The starting design is a 65-residue minibinder that lays one strand alongside a strand of its target, a PLAT domain-containing protein from Trichinellida, and rests a helix on the adjoining surface. All structures and outcomes described here are model predictions, not experimental findings.

Target sequence: MLTDYLITVKTGDQLGAGTDSNVYLKIIGDDFESEEWQLKNSKHHRNKFERGRTDQFVFAQRKCCGKLRRISVRHDNSGICSSWYLEYVEVSDITLQTTFRFPCHRWIGSGLFHILPNWVTLTCTEETIGPTKIDQSI

Starting design: MSFEELEEKSRLKAVERDGLLYVIYEMFEGVDKTEFLAVIIELARKSPDGQVLVIRKEEYERRYQ

Predicted complex (target, then binder):
């Protein structure tokens, strides 16, 4: 069974929060664990994921994972002082009309003043049932 | 439905740049949010790898000004 997913990624607003690394997402539900998906973004400026920015991706016709429990987020840790402050990820299953929220609120990867893993597993803390929304301001 | 028809119906624009497919949208009065998302999904389904970046027009312009 297939569905479409909307992925929403919020990078923190702290100094140095963004990353130019390649970012990968895996979603884990009751019915299926996905392969890794690269959240492909442009590095036209300095970072693929800029501080204070919300980035949104649609992945069409993916195998449905059912009720989402966890996600795995990683980056490839490019550069010598690379780190990323991730606020949260939301994953919306468009067919199920359900949005799953995965808070992070921490640094991923190593920076000038810390050494951390370049991956994290996040647990779903909230499900919202209803039509999926791209932008809350309308 | 063709890309042209989707763009006319939804006030969406699909742009290929830097090896990525962007779906650029504008905020405007009277948008049906359900139909809006449905058009974005159709654009993603027609993409080579089933993946699109969804971005507001103002943000796209800032990124590529």
């Amino acid at each position: 069974m297939l569905t479409d997913y909307l992925i929403t990624v919020k990078t923190g607003d702290q100094l140095g929060a963004g990353t130019d690394s390649n970012v990968y997402l895996k979603i884990i539900g009751d019915d299926f664990e996905s392969e890794e998906w690269q959240l492909k973004n442009s590095k036209h400026h300095r970072n693929k994921f800029e501080r204070g920015r919300t980035d949104q991706f649609v992945f069409a016709q993916r195998k449905c994972c059912g009720k989402l429990r966890r996600i795995s987020v990683r980056h490839d840790n490019s550069g010598i002082c690379s780190s990323w402050y991730l606020e949260y990820v939301e994953v919306s299953d468009i067919t199920l009309q359900t949005t799953f929220r995965f808070p992070c609120h921490r640094w991923i990867g190593s920076g000038l003043f810390h050494i951390l893993p370049n991956w994290v597993t996040l647990t779903c803390t909230e499900e919202t049932i209803g039509p999926t929304k791209i932008d809350q301001s309308i | 439905m063709s890309f042209e028809e989707l763009e006319e119906k939804s006030r969406l624009k699909a742009v290929e740049r830097d090896g990525l497919l962007y779906v650029i949208y504008e905020m405007f009065e009277g948008v049906d949010k359900t139909e809006f998302l449905a058009v974005i999904i159709e654009l993603a389904r027609k993409s080579p790898d089933g993946q699109v970046l969804v971005i507001r027009k103002e943000e796209y312009e800032r990124r590529y000004q």

Binder Gly50 and the third-strand residues Val52 and Val54 pair through backbone hydrogen bonds with target Ala60, Val58 and Gln56. The binder's second helix covers target Val58, Ile94 and Ile134, while its second strand and third helix meet the target loop spanning Lys40 to His45. Each variant is compared with the baseline, the best design so far, and all mutations are in the binder.

The variant p.Leu53Met + p.Arg63Thr reduces predicted binding. In the third strand, methionine keeps leucine's contacts with target Asn41 and Phe57 and adds Asp55. In the third helix, threonine hydrogen-bonds to target His45 and Arg53 but gives up arginine's salt bridge to Asp55 and hydrogen bond to Asn41. Losing the charge pair may be the cost, although neither mutation is tested alone.

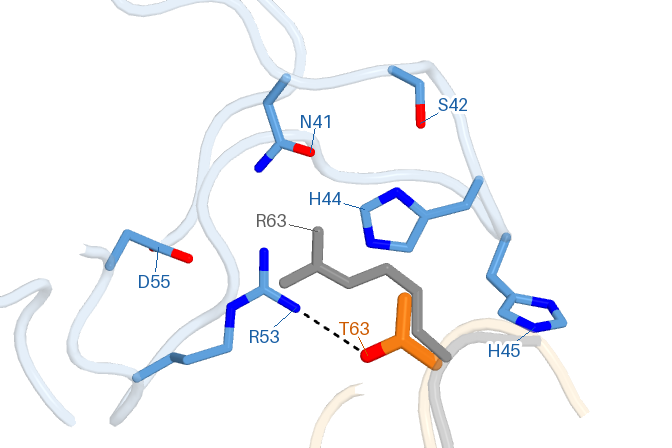
The p.Arg63Thr site, with the old side chain gray, the new one orange, and target residues including Asn41, His45, Arg53 and Asp55 blue. The close-ups each come from a single predicted structure, whose polar contacts are dashed; some don't hold up in repeat predictions, and the text doesn't count them.

With p.Ile40Val + p.Val52Ala, predicted binding is essentially unchanged. The shorter helix residue at position 40 touches target Val58 instead of Ile134. Binder Ala52 loses side-chain packing against target Val58 but preserves the backbone bond, suggesting that strand pairing does not need valine here.

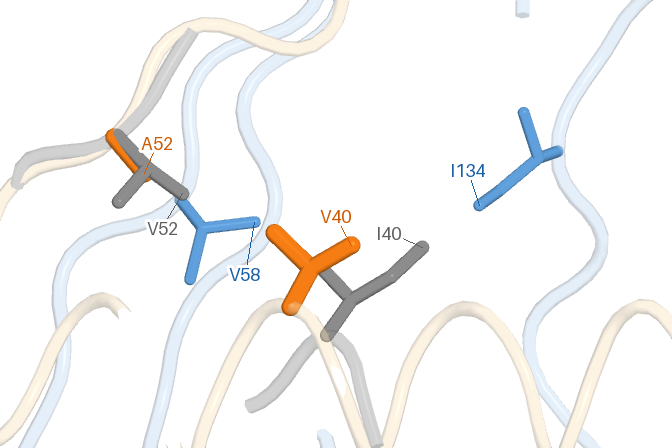
The mutations p.Ile40Val + p.Val52Ala beside target Val58 and Ile134.

For p.Tyr25Arg + p.Leu53Phe, predicted binding is greatly reduced, and the binder cannot be placed reliably. In the baseline, second-strand Tyr25 only grazes target Gln56, Ile134 and Asp135, while binder Leu53 rests on target Asn41 and Phe57. A new charge or a bulky ring might disturb this arrangement, but there are no dependable contacts to show how.

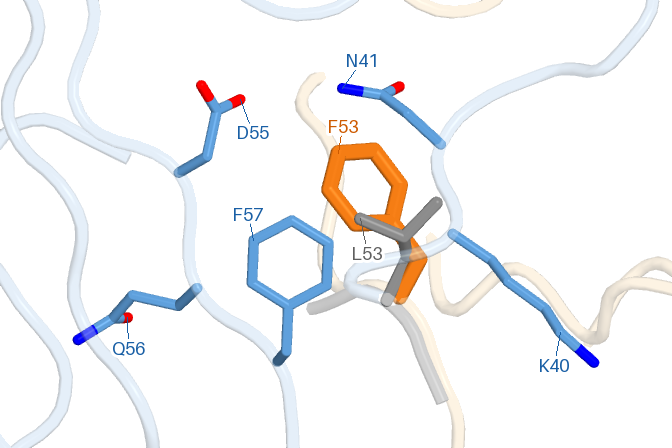
The p.Leu53Phe site with target Asn41, Asp55 and Phe57.

The pair p.Leu37Met + p.Val52Ala improves predicted binding and becomes the baseline. The flexible methionine in the second helix retains target Ile94 and Thr132 and also reaches Ile134, while alanine again keeps the strand pairing. Elsewhere, binder Tyr25 bonds to the backbone of target Asp135, and binder Met27 meets target Gln136. Broader coverage of this segment may help, but neither mutation can take sole credit.

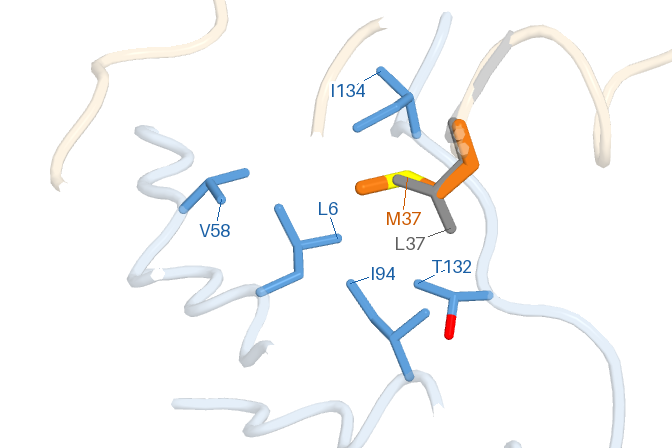
The p.Leu37Met site among target Ile94, Thr132 and Ile134.

Predicted binding stays about the same with p.Lys33Glu + p.Met37Leu. Whereas second-helix Lys33 scarcely reaches target Gln136, glutamate lies against target Lys133 and hydrogen-bonds to the Ile134 backbone. Binder Leu37 loses target Ile94, and some packing elsewhere disappears, so gains and losses may cancel. The baseline keeps Lys33 and Met37.

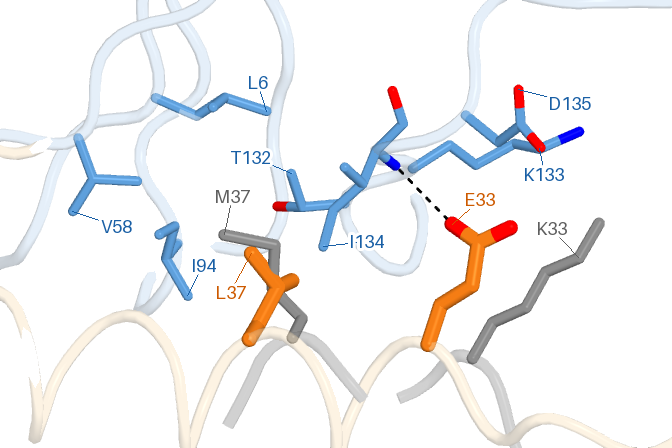
The mutations p.Lys33Glu + p.Met37Leu near target Ile94, Thr132, Lys133 and Ile134.

On its own, p.Ile40Phe sharply reduces predicted binding. The ring keeps this helix position's contact with target Ile134 and adds Val58, yet binder Tyr25 and Gln51 lose their hydrogen bonds to the target backbone at Asp135 and Lys40. Phenylalanine is plausibly too bulky to fit without straining other parts of the interface.

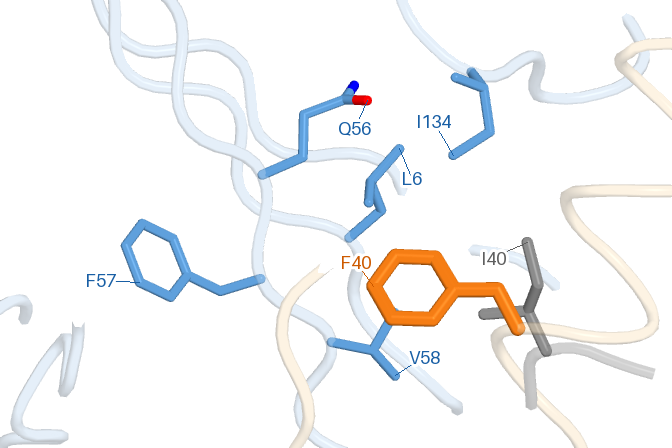
The p.Ile40Phe site with target Leu6, Val58 and Ile134.

The second-strand mutation p.Tyr22Asn leaves predicted binding effectively unchanged. Asparagine hydrogen-bonds to target Ser42, which tyrosine only brushes, but binder Leu20 loses its contact with that serine. A new hydrogen bond often yields little because it replaces bonds to water, which may be the case here.

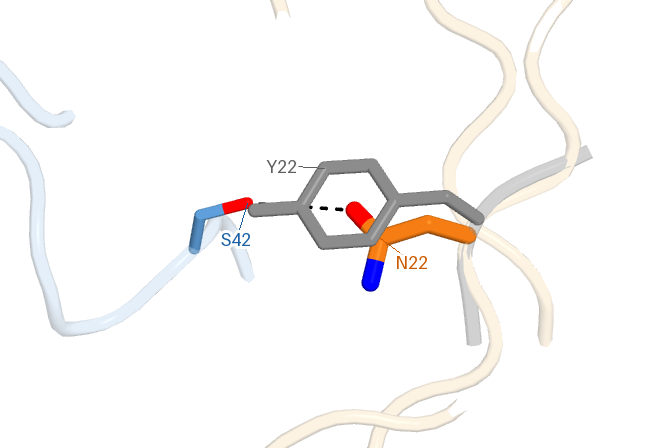
The p.Tyr22Asn site next to target Ser42.

With p.Arg45Lys, predicted binding is much the same. Lysine preserves the positive charge on the second helix and the contact with target Gln61, but lacks arginine's salt bridge to target Asp4. That bridge appears dispensable in this setting, though the baseline retains arginine.

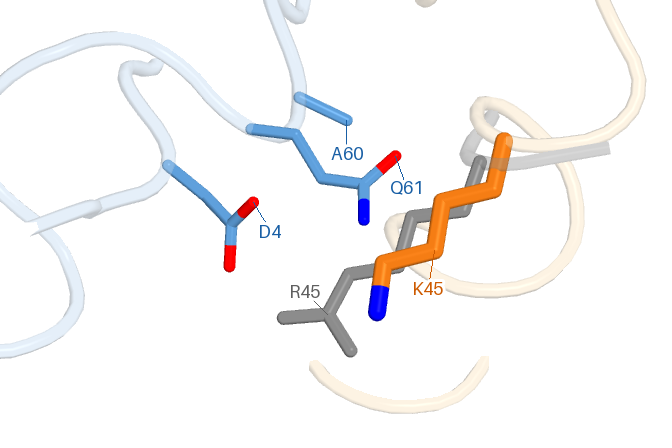
The p.Arg45Lys site facing target Asp4, Ala60 and Gln61.

A large reduction in predicted binding follows p.Gln51Val. From the third strand, glutamine hydrogen-bonds to the backbone of target Gln38 and Lys40 and lies against Lys40 and Phe59. Valine makes only a backbone bond to target Val58, and the binder shifts position. The site seems to need glutamine's reach and polar amide, both absent from valine.

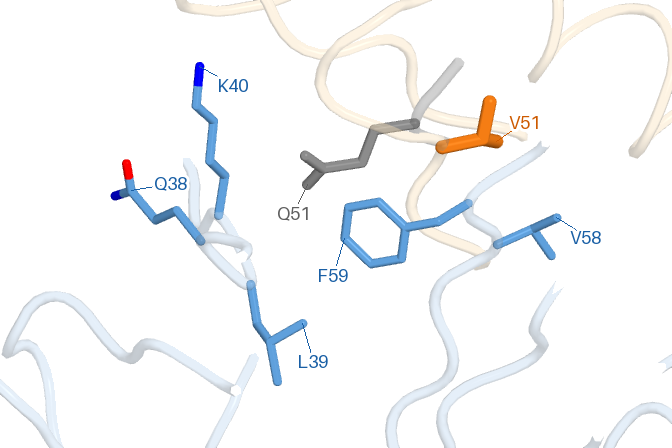
The p.Gln51Val site with target Gln38, Lys40, Val58 and Phe59.

The variant p.Ile40Arg + p.Arg45Lys greatly reduces predicted binding and yields no trustworthy model of the complex. Since Lys45 alone is tolerated in the binder, suspicion falls on Arg40. It would put a long, charged side chain where isoleucine meets the nonpolar target Ile134.

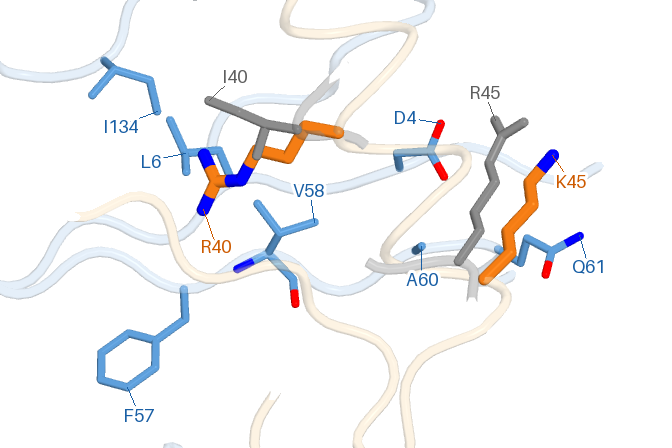
The variant p.Ile40Arg + p.Arg45Lys laid onto the baseline pose, near target Asp4, Val58, Gln61 and Ile134.

Predicted binding is improved by p.Leu20Val + p.Tyr22Ile, and both second-strand mutations are carried forward. Valine keeps target Lys40 but releases Asn41 and Ser42, while isoleucine, like tyrosine, hardly meets Ser42. Binder Arg17 and Asp18 now settle against that serine, with Asp18 forming a hydrogen bond. Smaller side chains may let these neighbours approach, although the two mutations are not separated and some contacts with target Ile134 to Gln136 are lost.

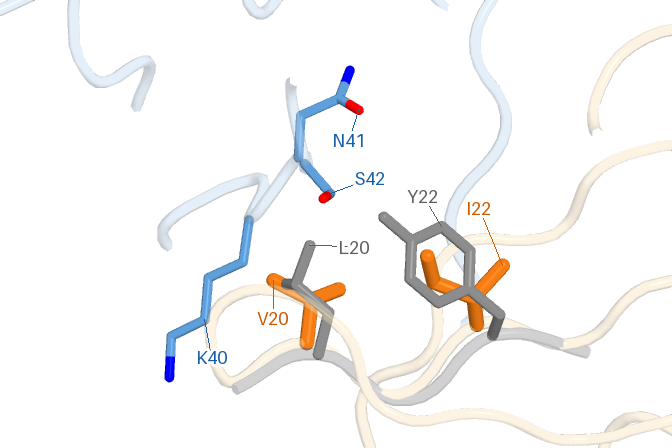
The mutations p.Leu20Val + p.Tyr22Ile beside target Lys40, Asn41 and Ser42.

Combining p.Ser2Thr + p.Ala52Leu reduces predicted binding. Binder position 2, in a loop, makes no lasting target contact with either side chain. Leucine keeps the backbone bond to target Val58 and adds packing there, but binder Val54 loses its own contact with that residue. Crowding along the paired strand is the likelier explanation, though it is not isolated.

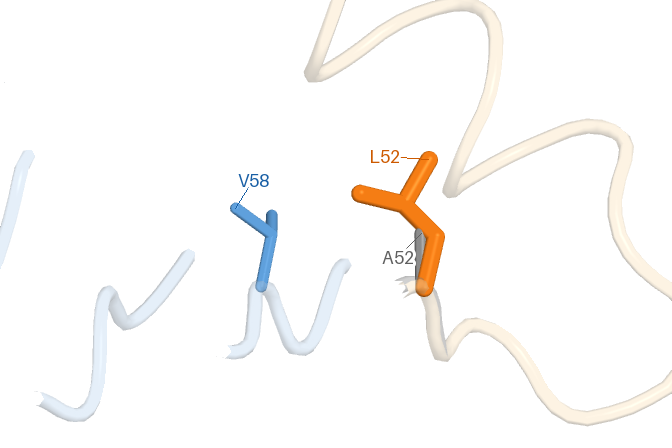
The p.Ala52Leu site against target Val58.

With p.Ala44Met + p.Val54Asp, predicted binding is severely reduced, and no reliable arrangement emerges. In the baseline, helix Ala44 and strand Val54 both touch target Val58, and the valine also meets target Ile134. Methionine could overfill this space, and aspartate would bring charge into a nonpolar patch. Either could be responsible.

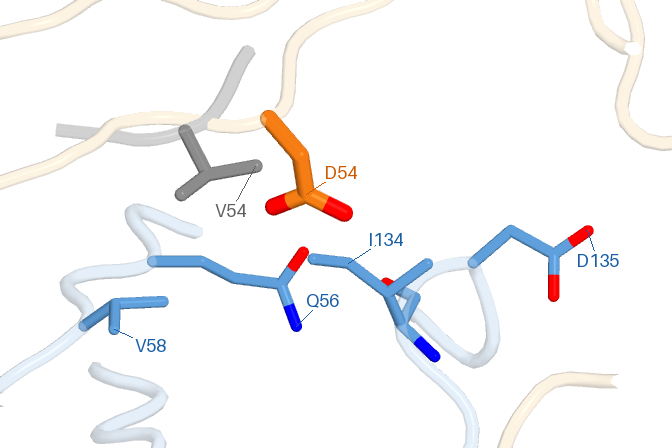
The p.Val54Asp site laid onto the baseline pose, with target Gln56, Val58, Ile134 and Asp135.

The charge reversal p.Glu59Lys leaves predicted binding about level. Glutamate in the third helix makes only a glancing contact with target Arg53, whereas lysine forms a salt bridge to target Asp135, hydrogen-bonds to Ser137 and touches Ile138. Binder Met27 and Arg45 lose contacts, but these changes do not clearly explain the absence of a gain. Glutamate is retained.

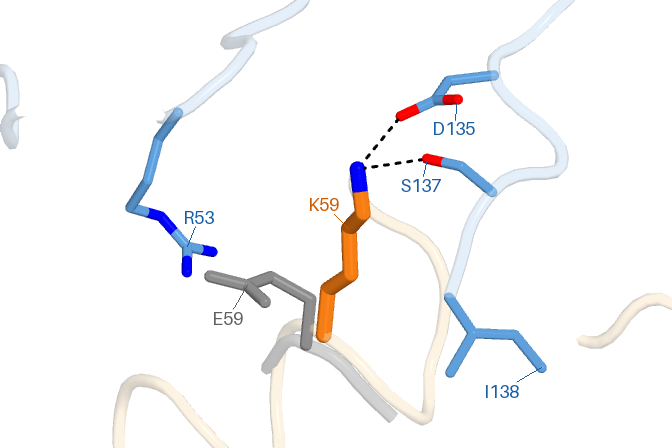
The p.Glu59Lys site with target Arg53, Asp135, Ser137 and Ile138.

The reversion p.Met37Leu improves predicted binding and is kept. Leucine holds target Ile134 and exchanges Leu6 and Ile94 for Thr132. Binder Lys33 gains a backbone bond to target Ile134, and binder Tyr25 and Met27 reach target Gln136, suggesting a better seat for this segment. The same mutation is neutral alongside p.Lys33Glu on an earlier baseline, so its benefit seems to depend on context.

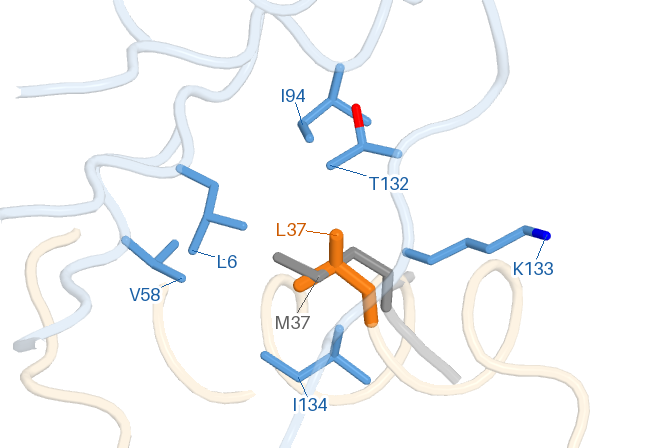
The p.Met37Leu site among target Leu6, Ile94, Thr132 and Ile134.

For p.Arg45Tyr + p.Gln51Ile, predicted binding is strongly reduced. Tyrosine still rests on target Ala60 and Gln61 but cannot form the Asp4 salt bridge. Isoleucine keeps target Phe59 but loses the hydrogen bonds to the Gln38 and Lys40 backbone. The earlier single mutations point to the loss of glutamine as the main cost, without excluding a penalty from tyrosine.

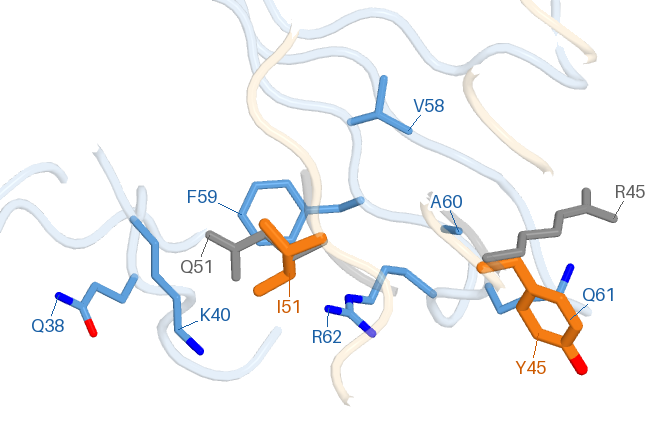
The mutations p.Arg45Tyr + p.Gln51Ile near target Gln38, Lys40, Phe59, Ala60 and Gln61.

The best design overall carries p.Leu20Val + p.Tyr22Ile + p.Val52Ala. Its predicted binding is greatly improved over the start, and its interface is modelled with confidence.

Final design: MSFEELEEKSRLKAVERDGVLIVIYEMFEGVDKTEFLAVIIELARKSPDGQALVIRKEEYERRYQ

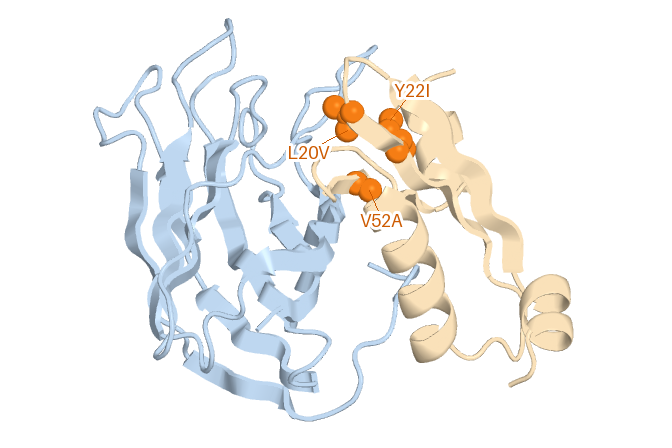
The whole final complex, with the target pale blue, the binder pale orange and the side chains that differ from the start as orange spheres.

Against this target, the predictions favor a binder whose positions 50, 52 and 54 pair with the backbone of target Ala60, Val58 and Gln56, with binder Gln51 bonding to the target backbone at Gln38 and Lys40. Around target Val58 and Ile134, they favor small or medium nonpolar side chains: binder Leu37, Ile40, Ile41, Ala44, Ala52 and Val54. Binder Val20 and Ile22 together suit the loop around target Ser42, and binder Leu53 and Arg63 are best kept facing target Phe57 and Asp55. Lysine is tolerated at binder positions 45 and 59. The predictions disfavor an aromatic ring at binder position 40 and a branched nonpolar residue at 51. Less certainly, because the evidence comes from paired mutations, they also disfavor charge at 25, 40 or 54 and added bulk at 44, 52 or 53.